# Side-chain swaps in a minibinder against flavodoxin

The target was flavodoxin: MKSIVVYYSLEGNTKYAAEKIAEMIGADLLELKPVKDYPTGKVSKFFWGGKSAVMAETPDLEPYEFDKDLYERIIIGFPIWASNITPPIRTFIKENDIRDKKIAVFACQGGSGAEKAFEKLKAFIGVDSFEKEMILIDPKRRPSEENENKIEEFCEVM

The starting minibinder was: SEQQKDLLRYWAYPIIKVAEEDFGDSGYDDKLENIESMNDPKDLARAAISLANNLLDRSSESDVLDDEDIEDLKEIIEEAKEILQ

Here is the predicted structure of the unmutated complex.
Amino acid sequence: MKSIVVYYSLEGNTKYAAEKIAEMIGADLLELKPVKDYPTGKVSKFFWGGKSAVMAETPDLEPYEFDKDLYERIIIGFPIWASNITPPIRTFIKENDIRDKKIAVFACQGGSGAEKAFEKLKAFIGVDSFEKEMILIDPKRRPSEENENKIEEFCEVM
Amino acid sequence: SEQQKDLLRYWAYPIIKVAEEDFGDSGYDDKLENIESMNDPKDLARAAISLANNLLDRSSESDVLDDEDIEDLKEIIEEAKEILQ
């Protein structure tokens, strides 16, 4: 089955997971890059990231190549900002109708909110369910065998 | 509202994190659990204001936060105060 991992990553945690998944299942990778970067300051990152996510913003993305007809499965990855869909993912979904594909999702969070974000994403895409959902907890702050086991389980039967 | 709670919890996270990582405070997990357990947006707003003011006071004597972080920390306080009315 031909698969692609489409992800956004601010600080590399989501990128790490996306690359691991793609290596394990032989998927293509697509990194979404907003034209204007989000702040990475210790406080500014959360202030502006949270506001943008709650406001449901759809930022412009740098040009990318994506032909959905090449893929049967789309895997979407993003960090959790304020229990919401991270804005670059919103733009990708607006630009690409993937409702006819098998969809799996993963997210990285420090606290909580991934479940709410996944429900909002289902509604925004227009699907009732995802093939698989995975939540990774702060892998940089809490490196763990548990996160690696979650990734292995997520990749099973893909 | 649920959006206000989600935003206030997300904003409290870096404040608690900086206090532990850069100022040596303890109790990171307990402080996060406390924030996650609050269901009243006004309780969350009061907690966020208290945490943010404490961090601002400590930042006047250190280089941990740059000018943009300090400005945005002040904005967190002002937006949390609007929730209190």

All structures and binding outcomes described here were computed, not measured.

## Mutant 1: Glu2Trp/Trp11Asp

The double swap Glu2Trp/Trp11Asp, in binder helix 1, ranked worse than the starting design. Position 2 lost its salt bridge to target Lys116. Trp11 had lain against target Phe47 and Lys51 and hydrogen-bonded to the backbone of Phe46 and Phe47, whereas Asp11 hardly reached either phenylalanine. Either loss could have been responsible, and the starting sequence remained the working design.

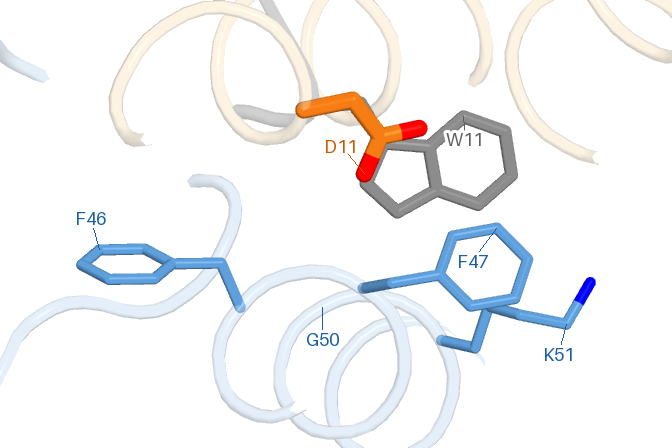
Trp11Asp beside target Phe46, Phe47, Gly50 and Lys51, with the old side chain gray, the new one orange and target residues blue. Here and below, any dashes link polar atoms that lie close in one sampled model; only those that persist from model to model count as bonds in the text.

## Mutant 2: Glu75Tyr

Glu75Tyr, in helix 4, reduced predicted binding and was dropped. The tyrosine kept the contact with target Phe47 and added a hydrogen bond to target Lys51, so the local contacts did not explain the decline. Elsewhere, binder Leu65 parted from target Lys42 and Val43, which may have contributed.

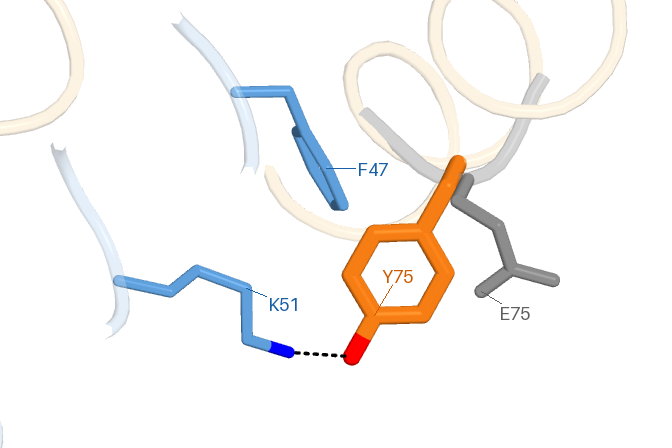
Glu75Tyr with target Phe47 and Lys51.

## Mutant 3: Gln3Gly/Glu75Gly

Gln3Gly/Glu75Gly was computed to be favorable and became the working design. The glycines largely gave up the contacts of Gln3 with target Val54 and of Glu75 with target Phe47, suggesting that both were dispensable. Binder Asp6 gained a salt bridge to target Lys120, while binder Glu21 lost its bridge to target Arg141. These changes did not clearly explain the gain, and neither swap could be credited alone.

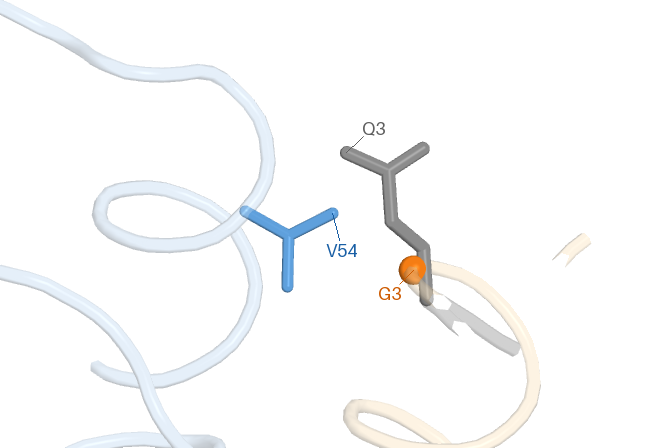
Gln3Gly next to target Val54.

## Mutant 4: Glu68Arg

Glu68Arg, in helix 4, left predicted binding essentially unchanged and was not kept. Some contact with target Ser44 went, but the hydrogen bond to it survived. That bond used the binder's backbone, which probably explained why reversing the side-chain charge mattered so little.

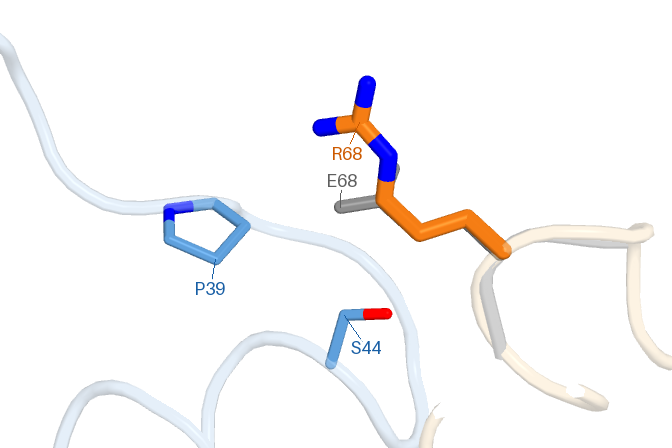
Glu68Arg with target Pro39 and Ser44.

## Mutant 5: Trp11Tyr

With Trp11Tyr, the binder ranked far worse than the working design. Tyrosine still touched target Phe46 and Phe47 but lost the hydrogen bonding to their backbone and the contact with target Lys51. The bond from binder Glu68 to target Ser44 also disappeared. An aromatic ring alone seemed insufficient, perhaps because the site suited the broader indole and its NH donor. Trp11 stayed.

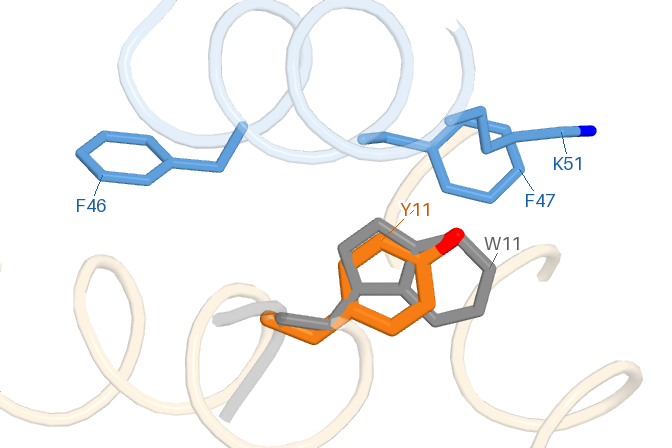
Trp11Tyr among target Phe46, Phe47 and Lys51.

## Mutant 6: Tyr10His/Leu65Tyr

Tyr10His/Leu65Tyr was computed to be strongly unfavorable and was discarded. In helix 1, His10 retained the contacts of Tyr10 with target Phe46, Gly50, Trp81 and Ala82, even adding a hydrogen bond to the Ala82 backbone. In the loop before helix 4, Tyr65 reached target Lys42 but no longer Val43. The smaller, more polar histidine may have suited its largely nonpolar site poorly, although the loop swap could have shared the blame.

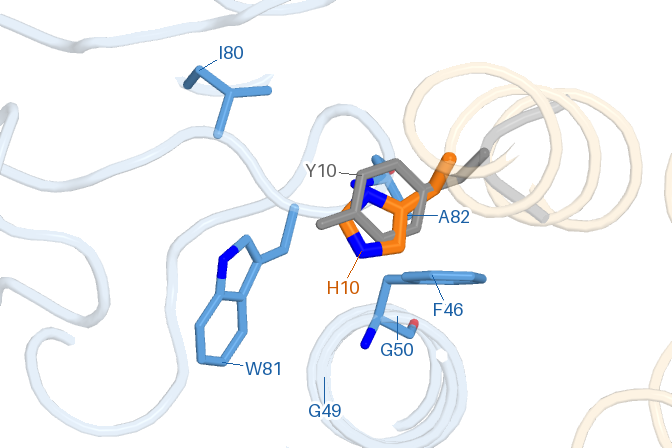
Tyr10His with target residues including Phe46, Gly50, Trp81 and Ala82.

## Mutant 7: Asp22Val/Asp69Leu

Asp22Val/Asp69Leu reduced predicted binding, so both aspartates stayed. Val22, in helix 1, could not continue the salt bridge to target Lys42. Asp69, in helix 4, had hydrogen-bonded to the backbone of target Lys42, Val43 and Ser44 and to the Ser44 side chain. Leucine, whose side chain has no acceptor, merely rested against Val43. Both swaps removed polar interactions, and their costs could not be separated.

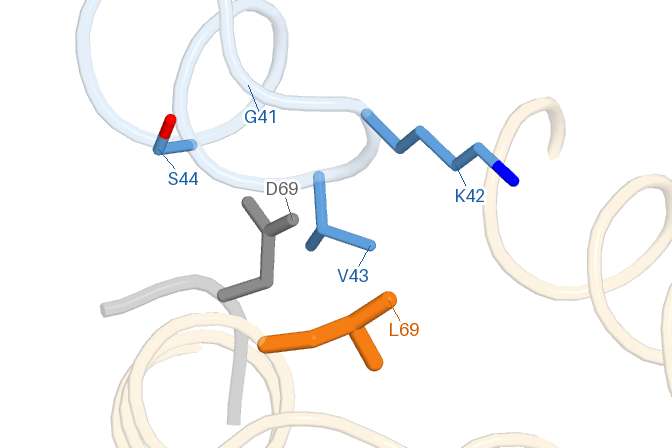
Asp69Leu facing target Gly41, Lys42, Val43 and Ser44.

## Mutant 8: Leu7Tyr

The helix 1 swap Leu7Tyr ranked far worse and was rejected. Leucine had fitted against Gly50, Lys51 and Val54 on a target helix, but tyrosine met only Val54. Glycine leaves a shallow hollow on a helix surface, and the long, rigid tyrosine probably could not settle there as leucine did.

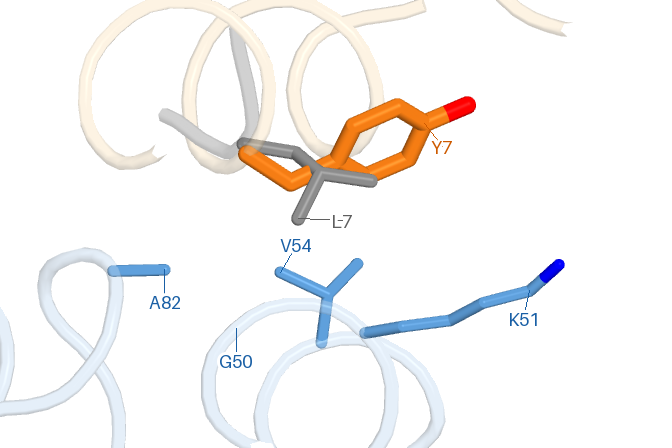
Leu7Tyr with target Gly50, Lys51, Val54 and Ala82.

## Mutant 9: Pro14Glu

Pro14Glu improved predicted binding and joined the two glycines in the working design. Like proline, the glutamate contacted target Phe46, and it formed no salt bridge to the target. Around it, binder Trp11 and Ile15 gained contact with Phe46, and binder Lys17 paired with target Asp138. In exchange, binder Trp11 lost its bond to the target's Phe47 backbone, and binder Tyr13 and Val18 left target Phe46 and Lys42, respectively.

Proline lacks a backbone NH and tends to distort helices. Its removal from helix 1 may therefore have let that helix seat better, with the new charge playing a lesser part.

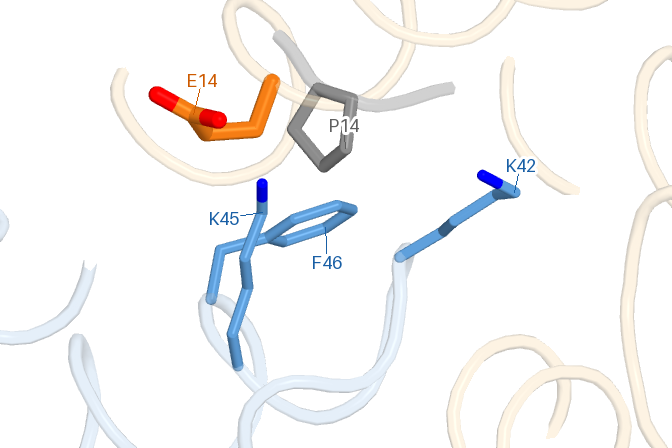
Pro14Glu near target Lys42, Lys45 and Phe46.

## Mutant 10: Glu68Gln

Glu68Gln was computed to be neutral and was not adopted. In the working design, Glu68 now only grazed target Ser44, and glutamine did the same. Together with the earlier arginine, this suggested that charge was unimportant here.

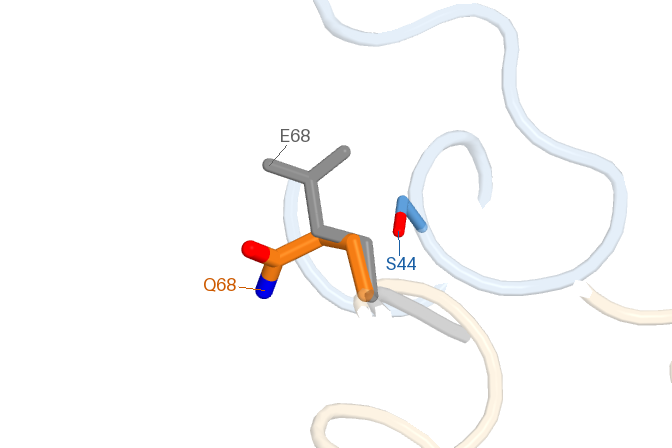
Glu68Gln beside target Ser44.

## Mutant 11: Ser50Lys

Ser50Lys, in binder helix 3, ranked about level with the working design, which kept its serine. Neither side chain made lasting contact with flavodoxin, as expected for a position outside the interface.

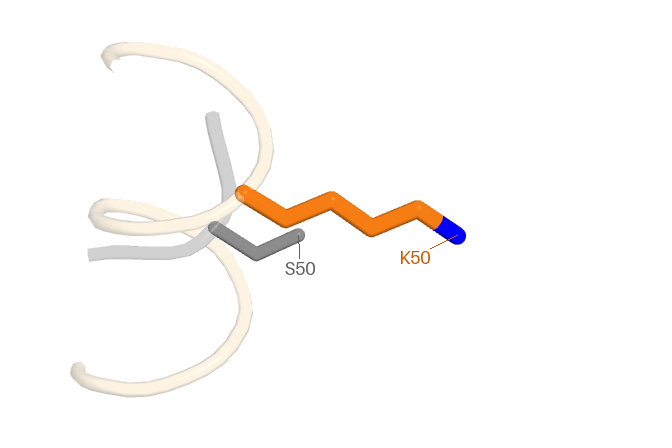
Ser50Lys, with no target residue near enough to be drawn.

## Mutant 12: Glu79Leu

After Glu79Leu, in helix 4, predicted binding was about the same, and the swap was set aside. A salt bridge to target Lys51 gave way to nonpolar contact with target Phe47. Among other shifts, binder Tyr13 gained a hydrogen bond to target Ser112, and binder Asp72 lost its bond to target Ser44. The gains and losses may have cancelled.

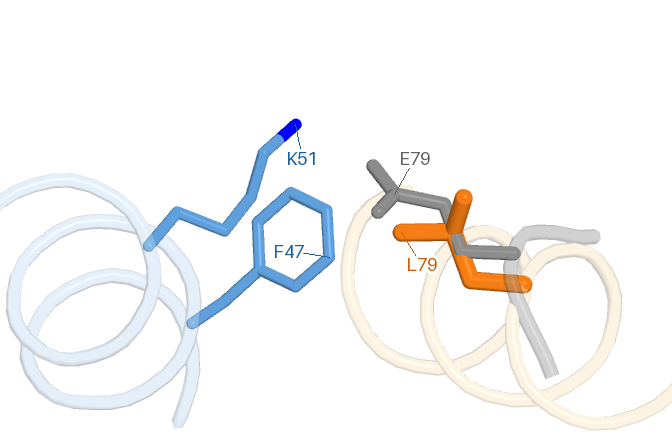
Glu79Leu with target Phe47 and Lys51.

## Mutant 13: Asp69Gln

Asp69Gln made no appreciable difference to predicted binding, and aspartate was retained. Unlike leucine, glutamine preserved the hydrogen bonds to the backbone of target Lys42, Val43 and Ser44 and to the Ser44 side chain. Since a neutral amide served about as well as a carboxylate, the site appeared to need hydrogen bonding more than negative charge.

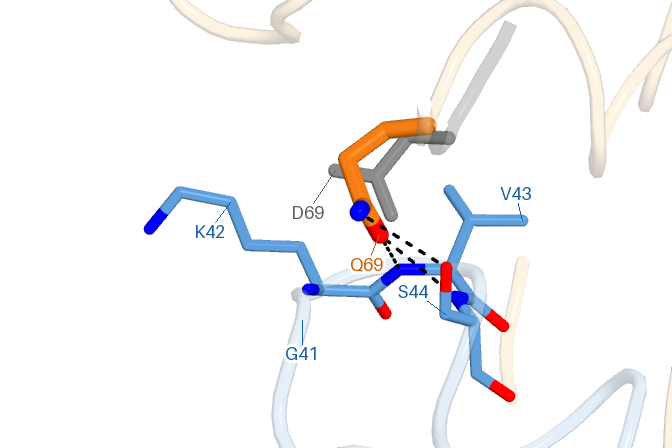
Asp69Gln facing target Gly41, Lys42, Val43 and Ser44.

## Mutant 14: Glu79Asn

Glu79Asn ranked alongside the working design and was not carried forward. The short asparagine lost the salt bridge to target Lys51 and only brushed that residue and target Phe47. With little replacing it locally, the bridge seemed to have been worth little, which also offered a simpler reading of Glu79Leu.

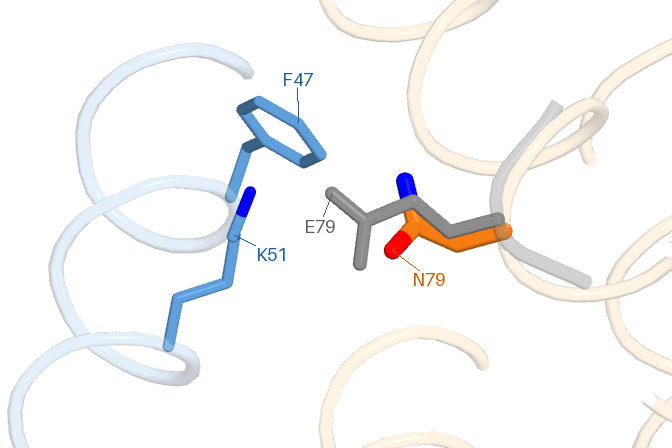
Glu79Asn near target Phe47 and Lys51.

## Mutant 15: Asp6Glu/Glu36Asp

The pair Asp6Glu/Glu36Asp was computed to be neutral and was left out. In helix 1, the longer Glu6 kept target Ser83 and Lys120 as partners but traded the Lys116 salt bridge for a hydrogen bond to target Asn84. In helix 2, the shorter Asp36 lost its hydrogen bond to target Ser112, which bonded to binder Tyr13 instead. These polar contacts appeared able to rearrange at little net cost.

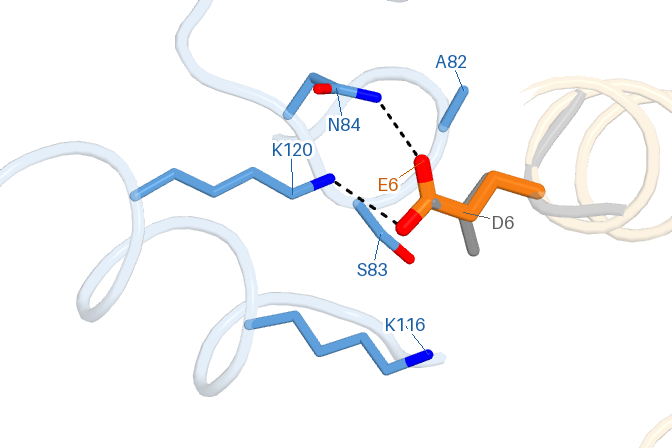
Asp6Glu with target Ala82, Ser83, Asn84, Lys116 and Lys120.

## Mutant 16: Tyr10Arg

Tyr10Arg sharply reduced predicted binding, and tyrosine stayed. Arginine touched target Phe46, Trp81 and Ala82 but missed Gly50, and the salt bridges from binder Asp6 and Glu21 to target Lys120 and Arg142, respectively, were lost. A flexible, charged side chain was probably a poor substitute for a ring in this nonpolar site. This single swap showed that position 10 was sensitive in its own right, as the histidine double mutant could only suggest.

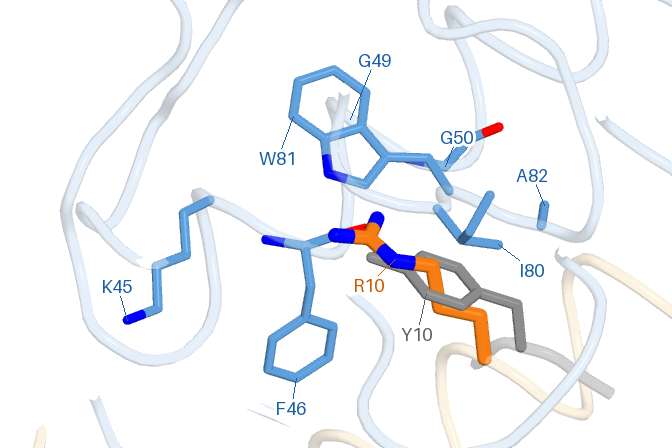
Tyr10Arg with target residues including Phe46, Gly50, Trp81 and Ala82.

## Mutant 17: Glu21Tyr/Asp69Leu

Glu21Tyr/Asp69Leu ranked far worse, leaving the working design as it was. Glu21, in helix 1, had formed salt bridges to target Arg141 and Arg142, whereas tyrosine only skimmed target Asp138 and Arg141. Leu69 again gave up the hydrogen bonds to target Lys42, Val43 and Ser44. Both mutants containing Leu69 fared poorly, which cast suspicion on it, but it was never tested alone.

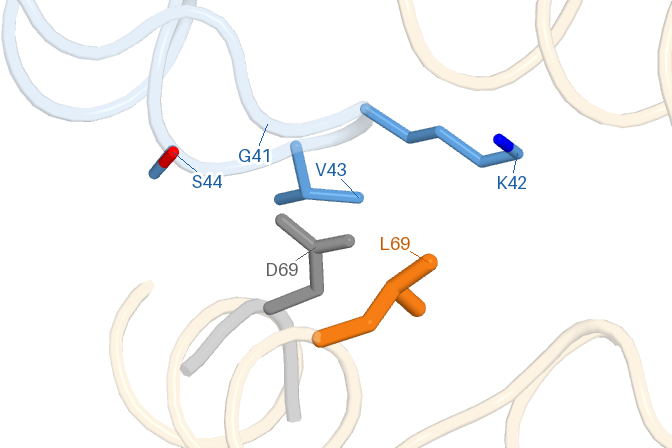
Asp69Leu beside target Gly41, Lys42, Val43 and Ser44.

## What flavodoxin wants from a binder

The best design carried Gln3Gly/Pro14Glu/Glu75Gly. It ranked far better than the start, and its interface was predicted with confidence.

Its sequence was: SEGQKDLLRYWAYEIIKVAEEDFGDSGYDDKLENIESMNDPKDLARAAISLANNLLDRSSESDVLDDEDIEDLKGIIEEAKEILQ

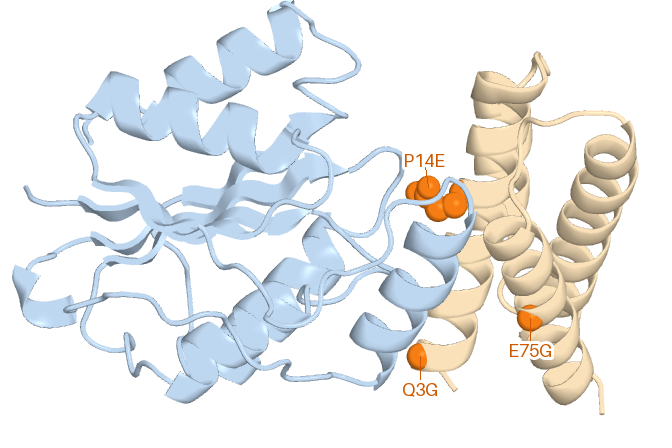
The final complex, with flavodoxin pale blue, the binder pale orange and the side chains that differ from the start as orange spheres.

The predictions favored a helix 1 that fitted closely against the target's nonpolar surface around Phe46, Phe47, Gly50 and Trp81. This meant leucine at binder position 7, tyrosine at 10 and tryptophan at 11, the last combining a broad ring with a hydrogen bond to the target backbone. Glutamate was preferred to proline at 14, possibly for the sake of helix geometry.

Around this core, the predictions favored a hydrogen-bonding side chain, aspartate or glutamine, at binder position 69, facing target Lys42 through Ser44. Acidic residues at binder positions 2, 21 and 22 paired with target lysines and arginines and seemed worth keeping, although that evidence came only from double swaps. Binder positions 50, 68 and 79 tolerated the replacements tried, and glycines at 3 and 75 were favorable together.

The swaps to avoid, as modelled, were tyrosine at binder position 7, 11 or 75, arginine at 10 and probably leucine at 69.